# Side-chain substitutions in a minibinder against MazF6

A binder at this site on the mRNA interferase MazF6 from Gimesia panareensis has to cover nonpolar side chains while accommodating the amides, carboxylates and backbone groups around them. Burying hydrocarbon is generally favorable, but taking water from a polar group is costly unless a new partner replaces it. All structures and binding effects described here come from computation rather than measurement.

Target sequence: MQRSDVILVEIPYVGAAGSKIRPALVMQNDVLNAQLNETIIAEITSNTRQRFRDNNVLIEITTSEGRATGLLSDSLVRGNRLHTVPQSDIQRVIGSLSDSLMQQVEAAVNNALDC

Starting 73-residue minibinder: MSHAEALRLLREAYRAGRAARRGVSGPQARRFERLFRKFEREERNPGRYSRSELENLRSFFRLLIIMAAEAAS

The predicted pose of the binder on its target:
């Protein structure tokens, strides 16, 4: 996997009771992805209710960029929801974000920090 | 992982963040300072953040350090 990949990954729930396989976006650069056992991801959710928040990036699956992600429904990349996960927890790569969408995600991460 | 281990890893990321802070200015410096305040508040009054919140804060530190290094290159 590499930076900008959309992956399916096991993410633990709050309260330590089990985990769930969820879509996520790889944020860590590829030099570090090759060197470390862990990577940094941002959560992806199909709940688009918060789509106008500046810490979220909307992915619309009707667009060519959205289709390239492999996501099955309109989704939000959540720039305020970062995790560091073992690369062994990654189940598969399902697609990727365009450079333009990645620039928007970086802005969303920065916006989460500016609050 | 345990809350104590999450805190230990976060402290390590905080120290790396302090080192990286010296090489940045403007908006990026302010973002580092915000993360420092969050960690320092937890150290002064432990138990404010859950394990998952500590892990999230560590992930922000790590990503911001990476972004700072890329901007400097």

The binder's third helix lies across target Met27, Ile40, Leu82 and Val109, with polar contacts on either side. Its second helix meets target Leu113 and Asp114. Each design is made from the best design so far, initially the starting one, and its substitutions are carried forward only if predicted binding improves.

## 1. Arg31Leu + Leu35Pro

In the second helix, binder Arg31 touches target Asn110 and Leu113 and forms a salt bridge with Asp114, while binder Leu35 rests against target Leu113. The pair is expected to weaken binding greatly, and no reliable bound arrangement emerges. Leucine removes the charge and proline may disrupt the helix, so either could be responsible.

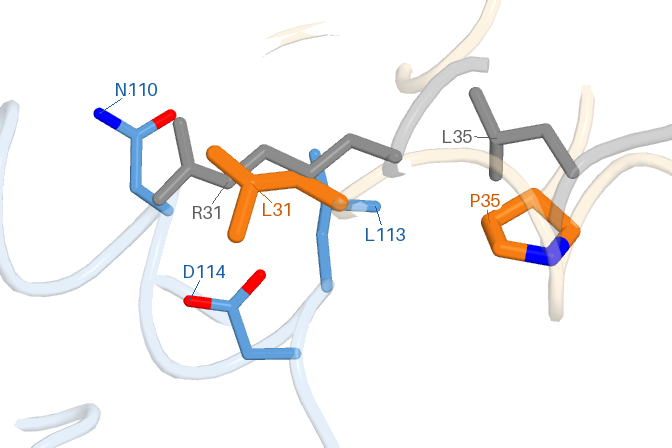
Arg31Leu + Leu35Pro overlaid on the earlier pose, with old side chains gray, new ones orange, and target Asn110, Leu113 and Asp114 blue. Dashes in these pictures mark polar contacts in a single prediction; a bond that most other predictions lack is treated as absent in the text.

## 2. Leu63Trp

Binder Leu63, in the third helix, contacts target Met27, Ile40, Leu82 and Val109. The prediction for tryptophan is strongly unfavorable, leaving the binder's placement uncertain. The bulky indole may be hard to fit among the side chains that surround it in this design.

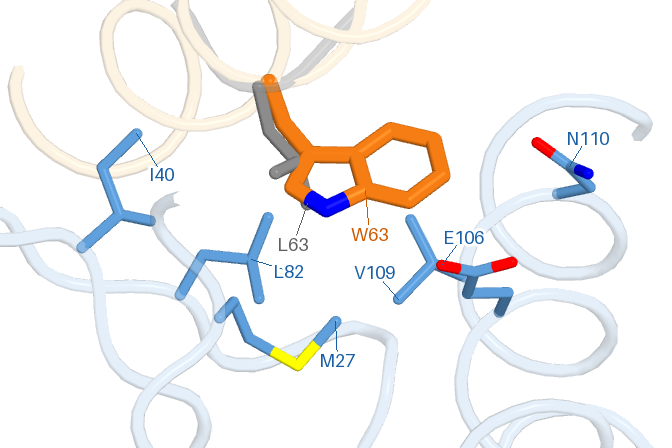
Leu63Trp overlaid on the earlier pose, near target Met27, Ile40, Leu82 and Val109.

## 3. Tyr49Phe + Phe60Leu

Binder Tyr49 is a loop residue without lasting target contact, whereas Phe60, in the third helix, touches target Asn80, Leu82, Val109, Ala112 and Leu113. With both substitutions in place, modelled binding is far weaker than for the best design so far. The complex is poorly defined. Leucine may cover less of this patch than a ring does, although the loop change could contribute.

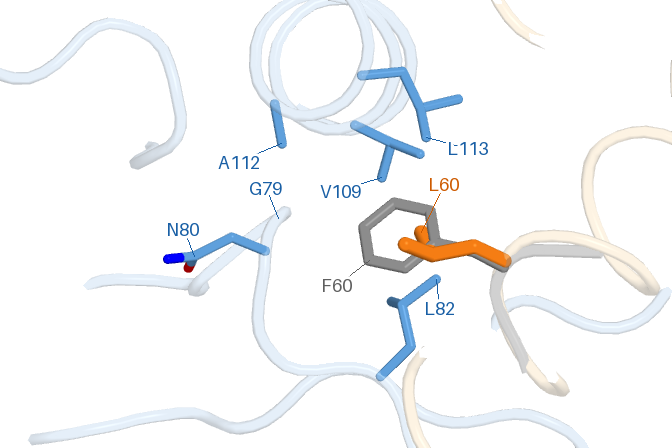
Phe60Leu overlaid on the earlier pose, near target Asn80, Leu82 and Leu113.

## 4. Ser59Ala + Phe60Arg

Binder Ser59 touches target Leu82 and His83 and hydrogen-bonds to the backbone and side chain of Thr84, beside the patch under binder Phe60. Together these substitutions sharply lower predicted affinity, and no dependable pose remains. Losing the hydroxyl and placing a charge against hydrocarbon are both plausible costs.

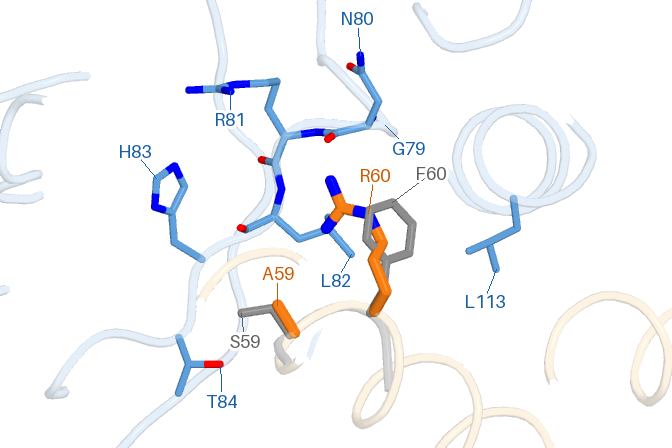
Ser59Ala + Phe60Arg overlaid on the earlier pose, near target Leu82, His83 and Thr84.

## 5. Phe60Val + Glu70Ile

Binder Phe60 spans target Leu82 and Leu113, and binder Glu70, farther along the helix, hydrogen-bonds to target Asn29. According to the model, the pair likely diminishes binding greatly. The new contacts are uncertain, but valine is short and isoleucine's side chain cannot hydrogen-bond, so both sites may suffer.

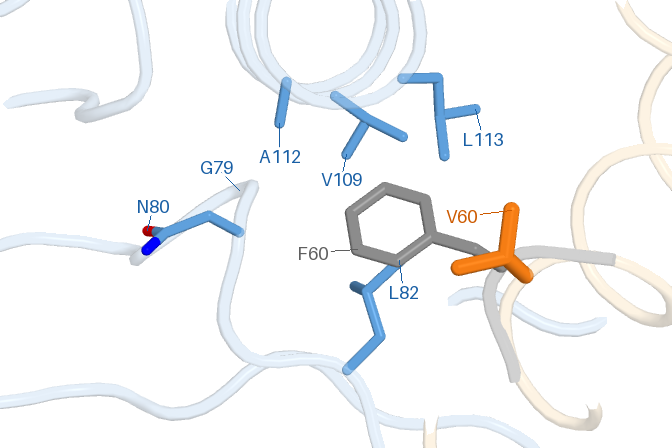
Phe60Val with target Leu82, Val109 and Leu113.

## 6. Arg51Thr + Ile66Val

In the third helix, binder Arg51 has no persistent target contact, and Ile66 touches target Leu32. Computed affinity worsens. Binder Thr51 also lacks a steady partner, and Val66 still reaches target Leu32, so the contacts do not explain the loss.

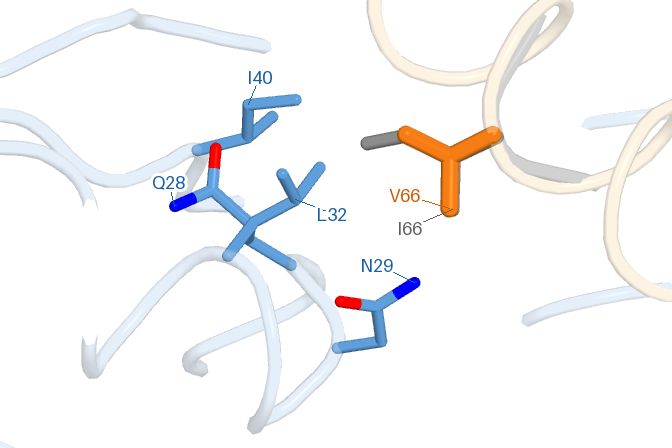
Ile66Val with target Gln28, Asn29, Leu32 and Ile40.

## 7. Arg31Lys + Leu64Met

Binder Arg31 pairs with target Asp114, and binder Leu64, in the third helix, lies against target Leu113. These substitutions are expected to weaken binding. Both new residues keep the old contacts, including the salt bridge. The cause is unclear, though side-chain shape or flexibility may matter.

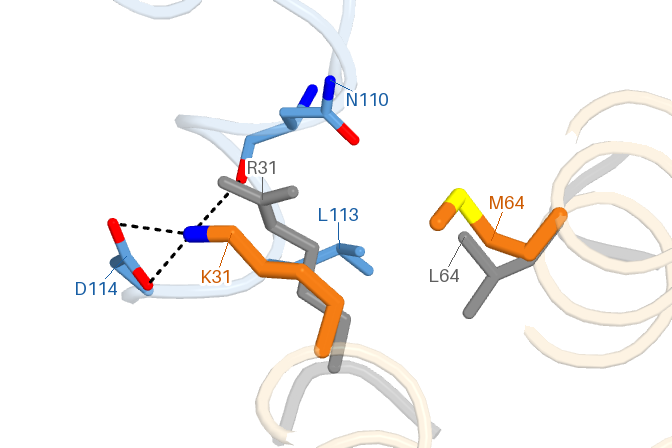
Arg31Lys + Leu64Met with target Asn110, Leu113 and Asp114.

## 8. Arg31Thr + Arg51Ile

Binder Arg31 reaches target Asn110, Leu113 and Asp114, while binder Arg51 has no regular partner on the target. The modelled effect is highly unfavorable, with no well-defined complex. Threonine probably lacks the reach, as well as the charge, to engage target Asp114, but its effect is not isolated.

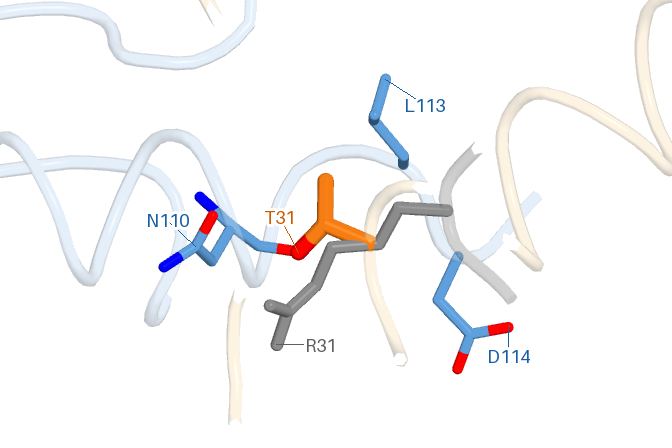
Arg31Thr with target Asn110, Leu113 and Asp114.

## 9. Arg51Glu + Phe60Tyr

This pair reverses the charge of binder Arg51, which makes no steady contact, and adds a hydroxyl to the ring covering target Leu82 and Ala112. With both in place, predicted binding is weaker than for the best design so far. Binder Tyr60 keeps most contacts and hydrogen-bonds to the backbone of target Gly79, but leaves Ala112. The bond may not repay desolvation of the hydroxyl, or the charge reversal may be costly.

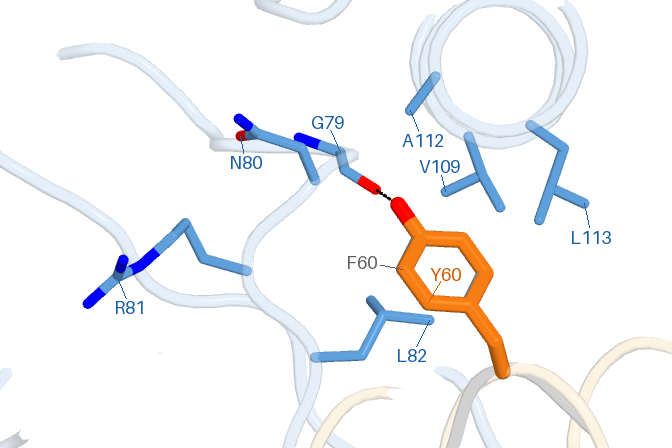
Phe60Tyr with target Gly79, Leu82 and Ala112.

## 10. Met67Leu

Binder Met67, in the third helix, only grazes target Asn110. Leucine lowers computed affinity greatly, and the binder cannot be placed reliably. So slight a contact does not account for so large a loss.

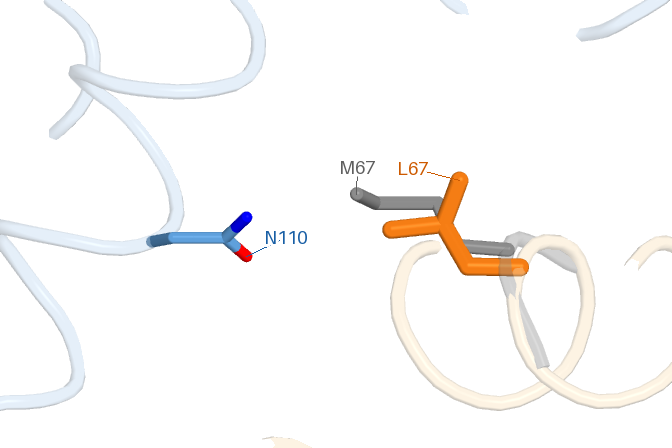
Met67Leu overlaid on the earlier pose, near target Asn110.

## 11. Leu64Phe

Binder Leu64 touches target Leu113. The model suggests that phenylalanine leaves binding about the same, so it is not kept. The ring also reaches target Val109, and binder Lys38 now meets target Leu113. However, binder Arg31 loses target Leu113 and the Asp114 salt bridge, and binder Arg34 loses its hydrogen bond to the target Leu113 backbone. Gains and losses may cancel.

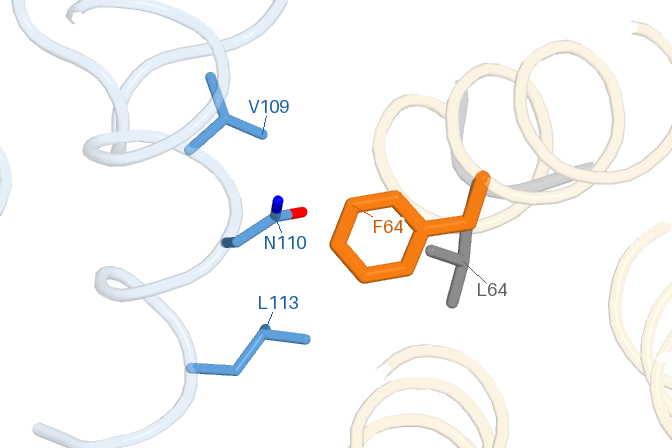
Leu64Phe with target Val109, Asn110 and Leu113.

## 12. Phe60Met + Ile66Ala

Binder Phe60 covers the patch around target Leu82, and binder Ile66 meets target Leu32. Predicted affinity worsens severely, and the bound geometry is unresolved. Reduced nonpolar coverage at either position could be the reason.

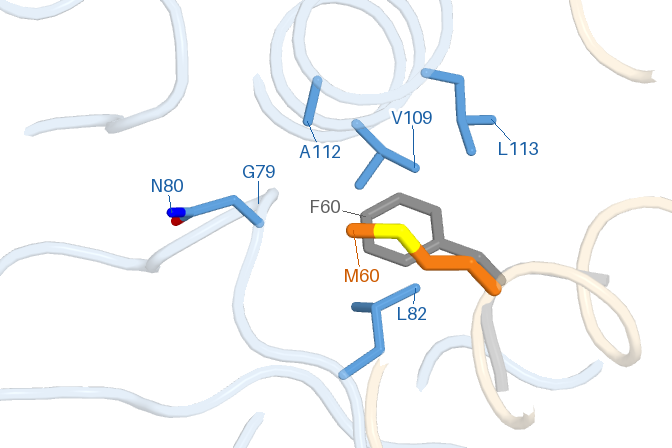
Phe60Met with target Leu82, Val109 and Leu113.

## 13. Leu64Ala

Shortening binder Leu64, which sits against target Leu113, is expected to weaken binding. Alanine makes no lasting contact, and binder Arg31 and Arg34 lose, respectively, the salt bridge to target Asp114 and the hydrogen bond to the target Leu113 backbone. New contacts, including a hydrogen bond from binder Arg31 to target Asn110, apparently fail to compensate for the missing bulk.

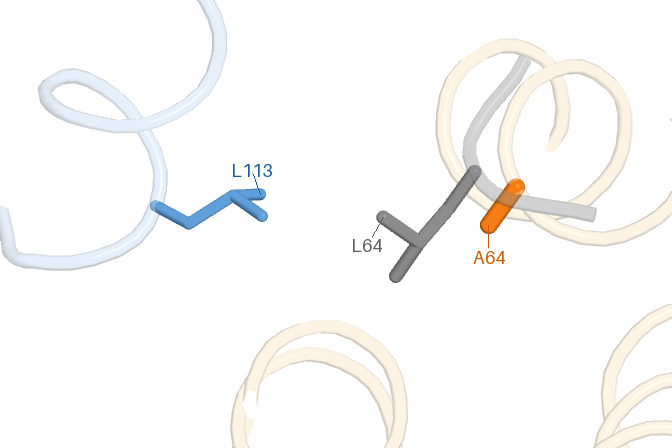
Leu64Ala with target Leu113.

## 14. Asn56Asp

Binder Asn56, in the third helix, hydrogen-bonds to the backbone of target Leu82. Aspartate is computed to be very unfavorable and yields no trustworthy pose. A carboxylate may be costly to desolvate against this stretch of backbone.

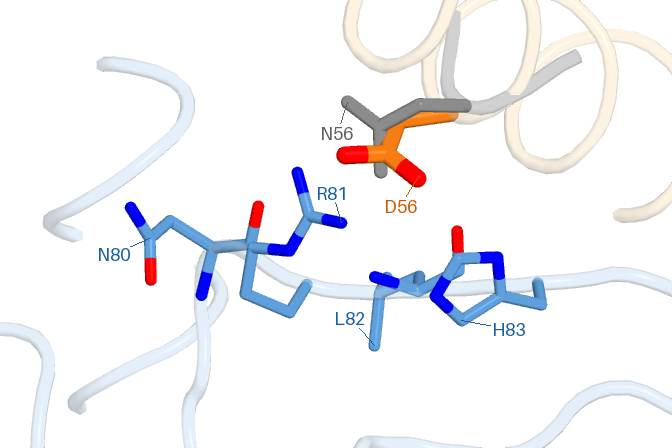
Asn56Asp with target Asn80, Arg81, Leu82 and His83.

## 15. Leu35Gln

Binder Leu35 makes nonpolar contact with target Leu113. With glutamine in place, predicted binding is far weaker than for the best design so far, and the interface is ill defined. A polar amide probably makes a poor cover for the target's leucine.

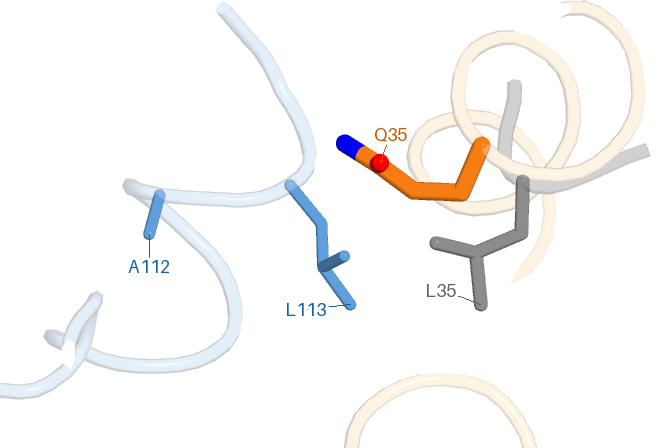
Leu35Gln overlaid on the earlier pose, near target Ala112 and Leu113.

## 16. Asn56Met

A thioether replaces the amide of binder Asn56, which bonds to the target Leu82 backbone. This raises predicted affinity, and Asn56Met is carried forward. Methionine gives up the hydrogen bond and lies against target Arg81. A flexible, uncharged chain may suit that arginine's hydrocarbon stem and cost less to bury than asparagine or aspartate.

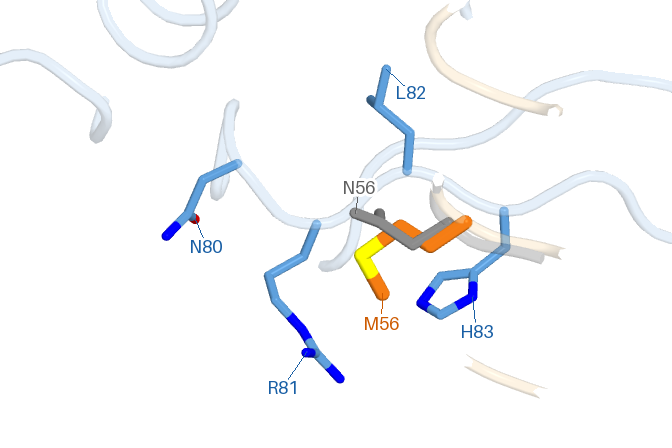
Asn56Met with target Asn80, Arg81, Leu82 and His83.

## 17. Arg62Leu + Leu63Trp

In the Asn56Met design, binder Arg62 hydrogen-bonds to target Gln28 and Thr84 and touches Ile40, while binder Leu63 contacts target Met27, Leu82 and Val109. According to the model, the pair likely enhances binding, and both substitutions are kept. Binder Trp63 retains leucine's partners, whereas Leu62 only brushes target Ile40 and Thr84. Because Leu63Trp alone fares poorly in design 2, removing the arginine may give the indole room to settle. Binder Met56 could also contribute, and Arg62Leu is never tested alone.

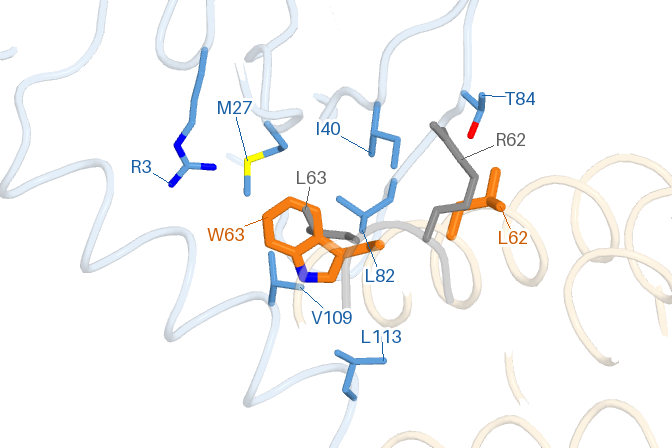
Arg62Leu + Leu63Trp with target Met27, Ile40, Leu82, Thr84 and Val109.

## What the predictions favor

The best design overall carries Asn56Met + Arg62Leu + Leu63Trp. It has a confidently modelled interface and is predicted to bind far better than the starting design.

Final sequence: MSHAEALRLLREAYRAGRAARRGVSGPQARRFERLFRKFEREERNPGRYSRSELEMLRSFFLWLIIMAAEAAS

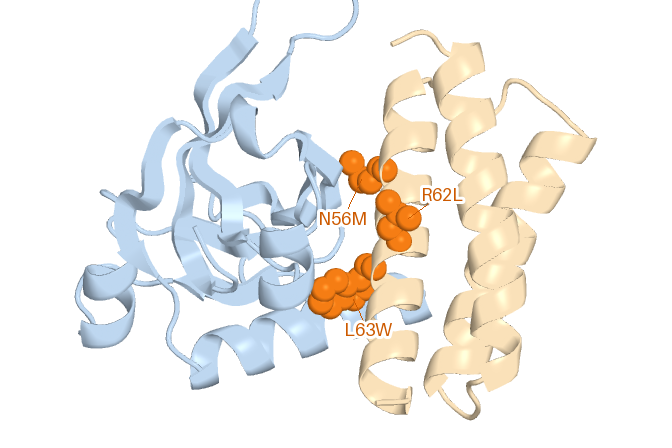
The final complex, with the target pale blue, the binder pale orange, and the Asn56Met + Arg62Leu + Leu63Trp side chains as orange spheres.

The predictions favor a nonpolar center over target Met27, Leu82, Val109 and Leu113. On the binder, this means Leu35, leucine or phenylalanine at 64, and Trp63 when accompanied by Leu62 and Met56. Binder Phe60 appears preferred, with tyrosine the least damaging alternative, although every replacement there comes with a second substitution.

At the edges, they favor methionine at binder position 56 against target Arg81. The best design also keeps binder Arg31, Ser59, Ile66 and Glu70 opposite target Asp114, Thr84, Leu32 and Asn29, respectively, though their separate contributions are untested. The binder changes to avoid, on these predictions, are aspartate at 56, glutamine or probably proline at 35, alanine at 64, leucine in place of Met67, and tryptophan at 63 on its own.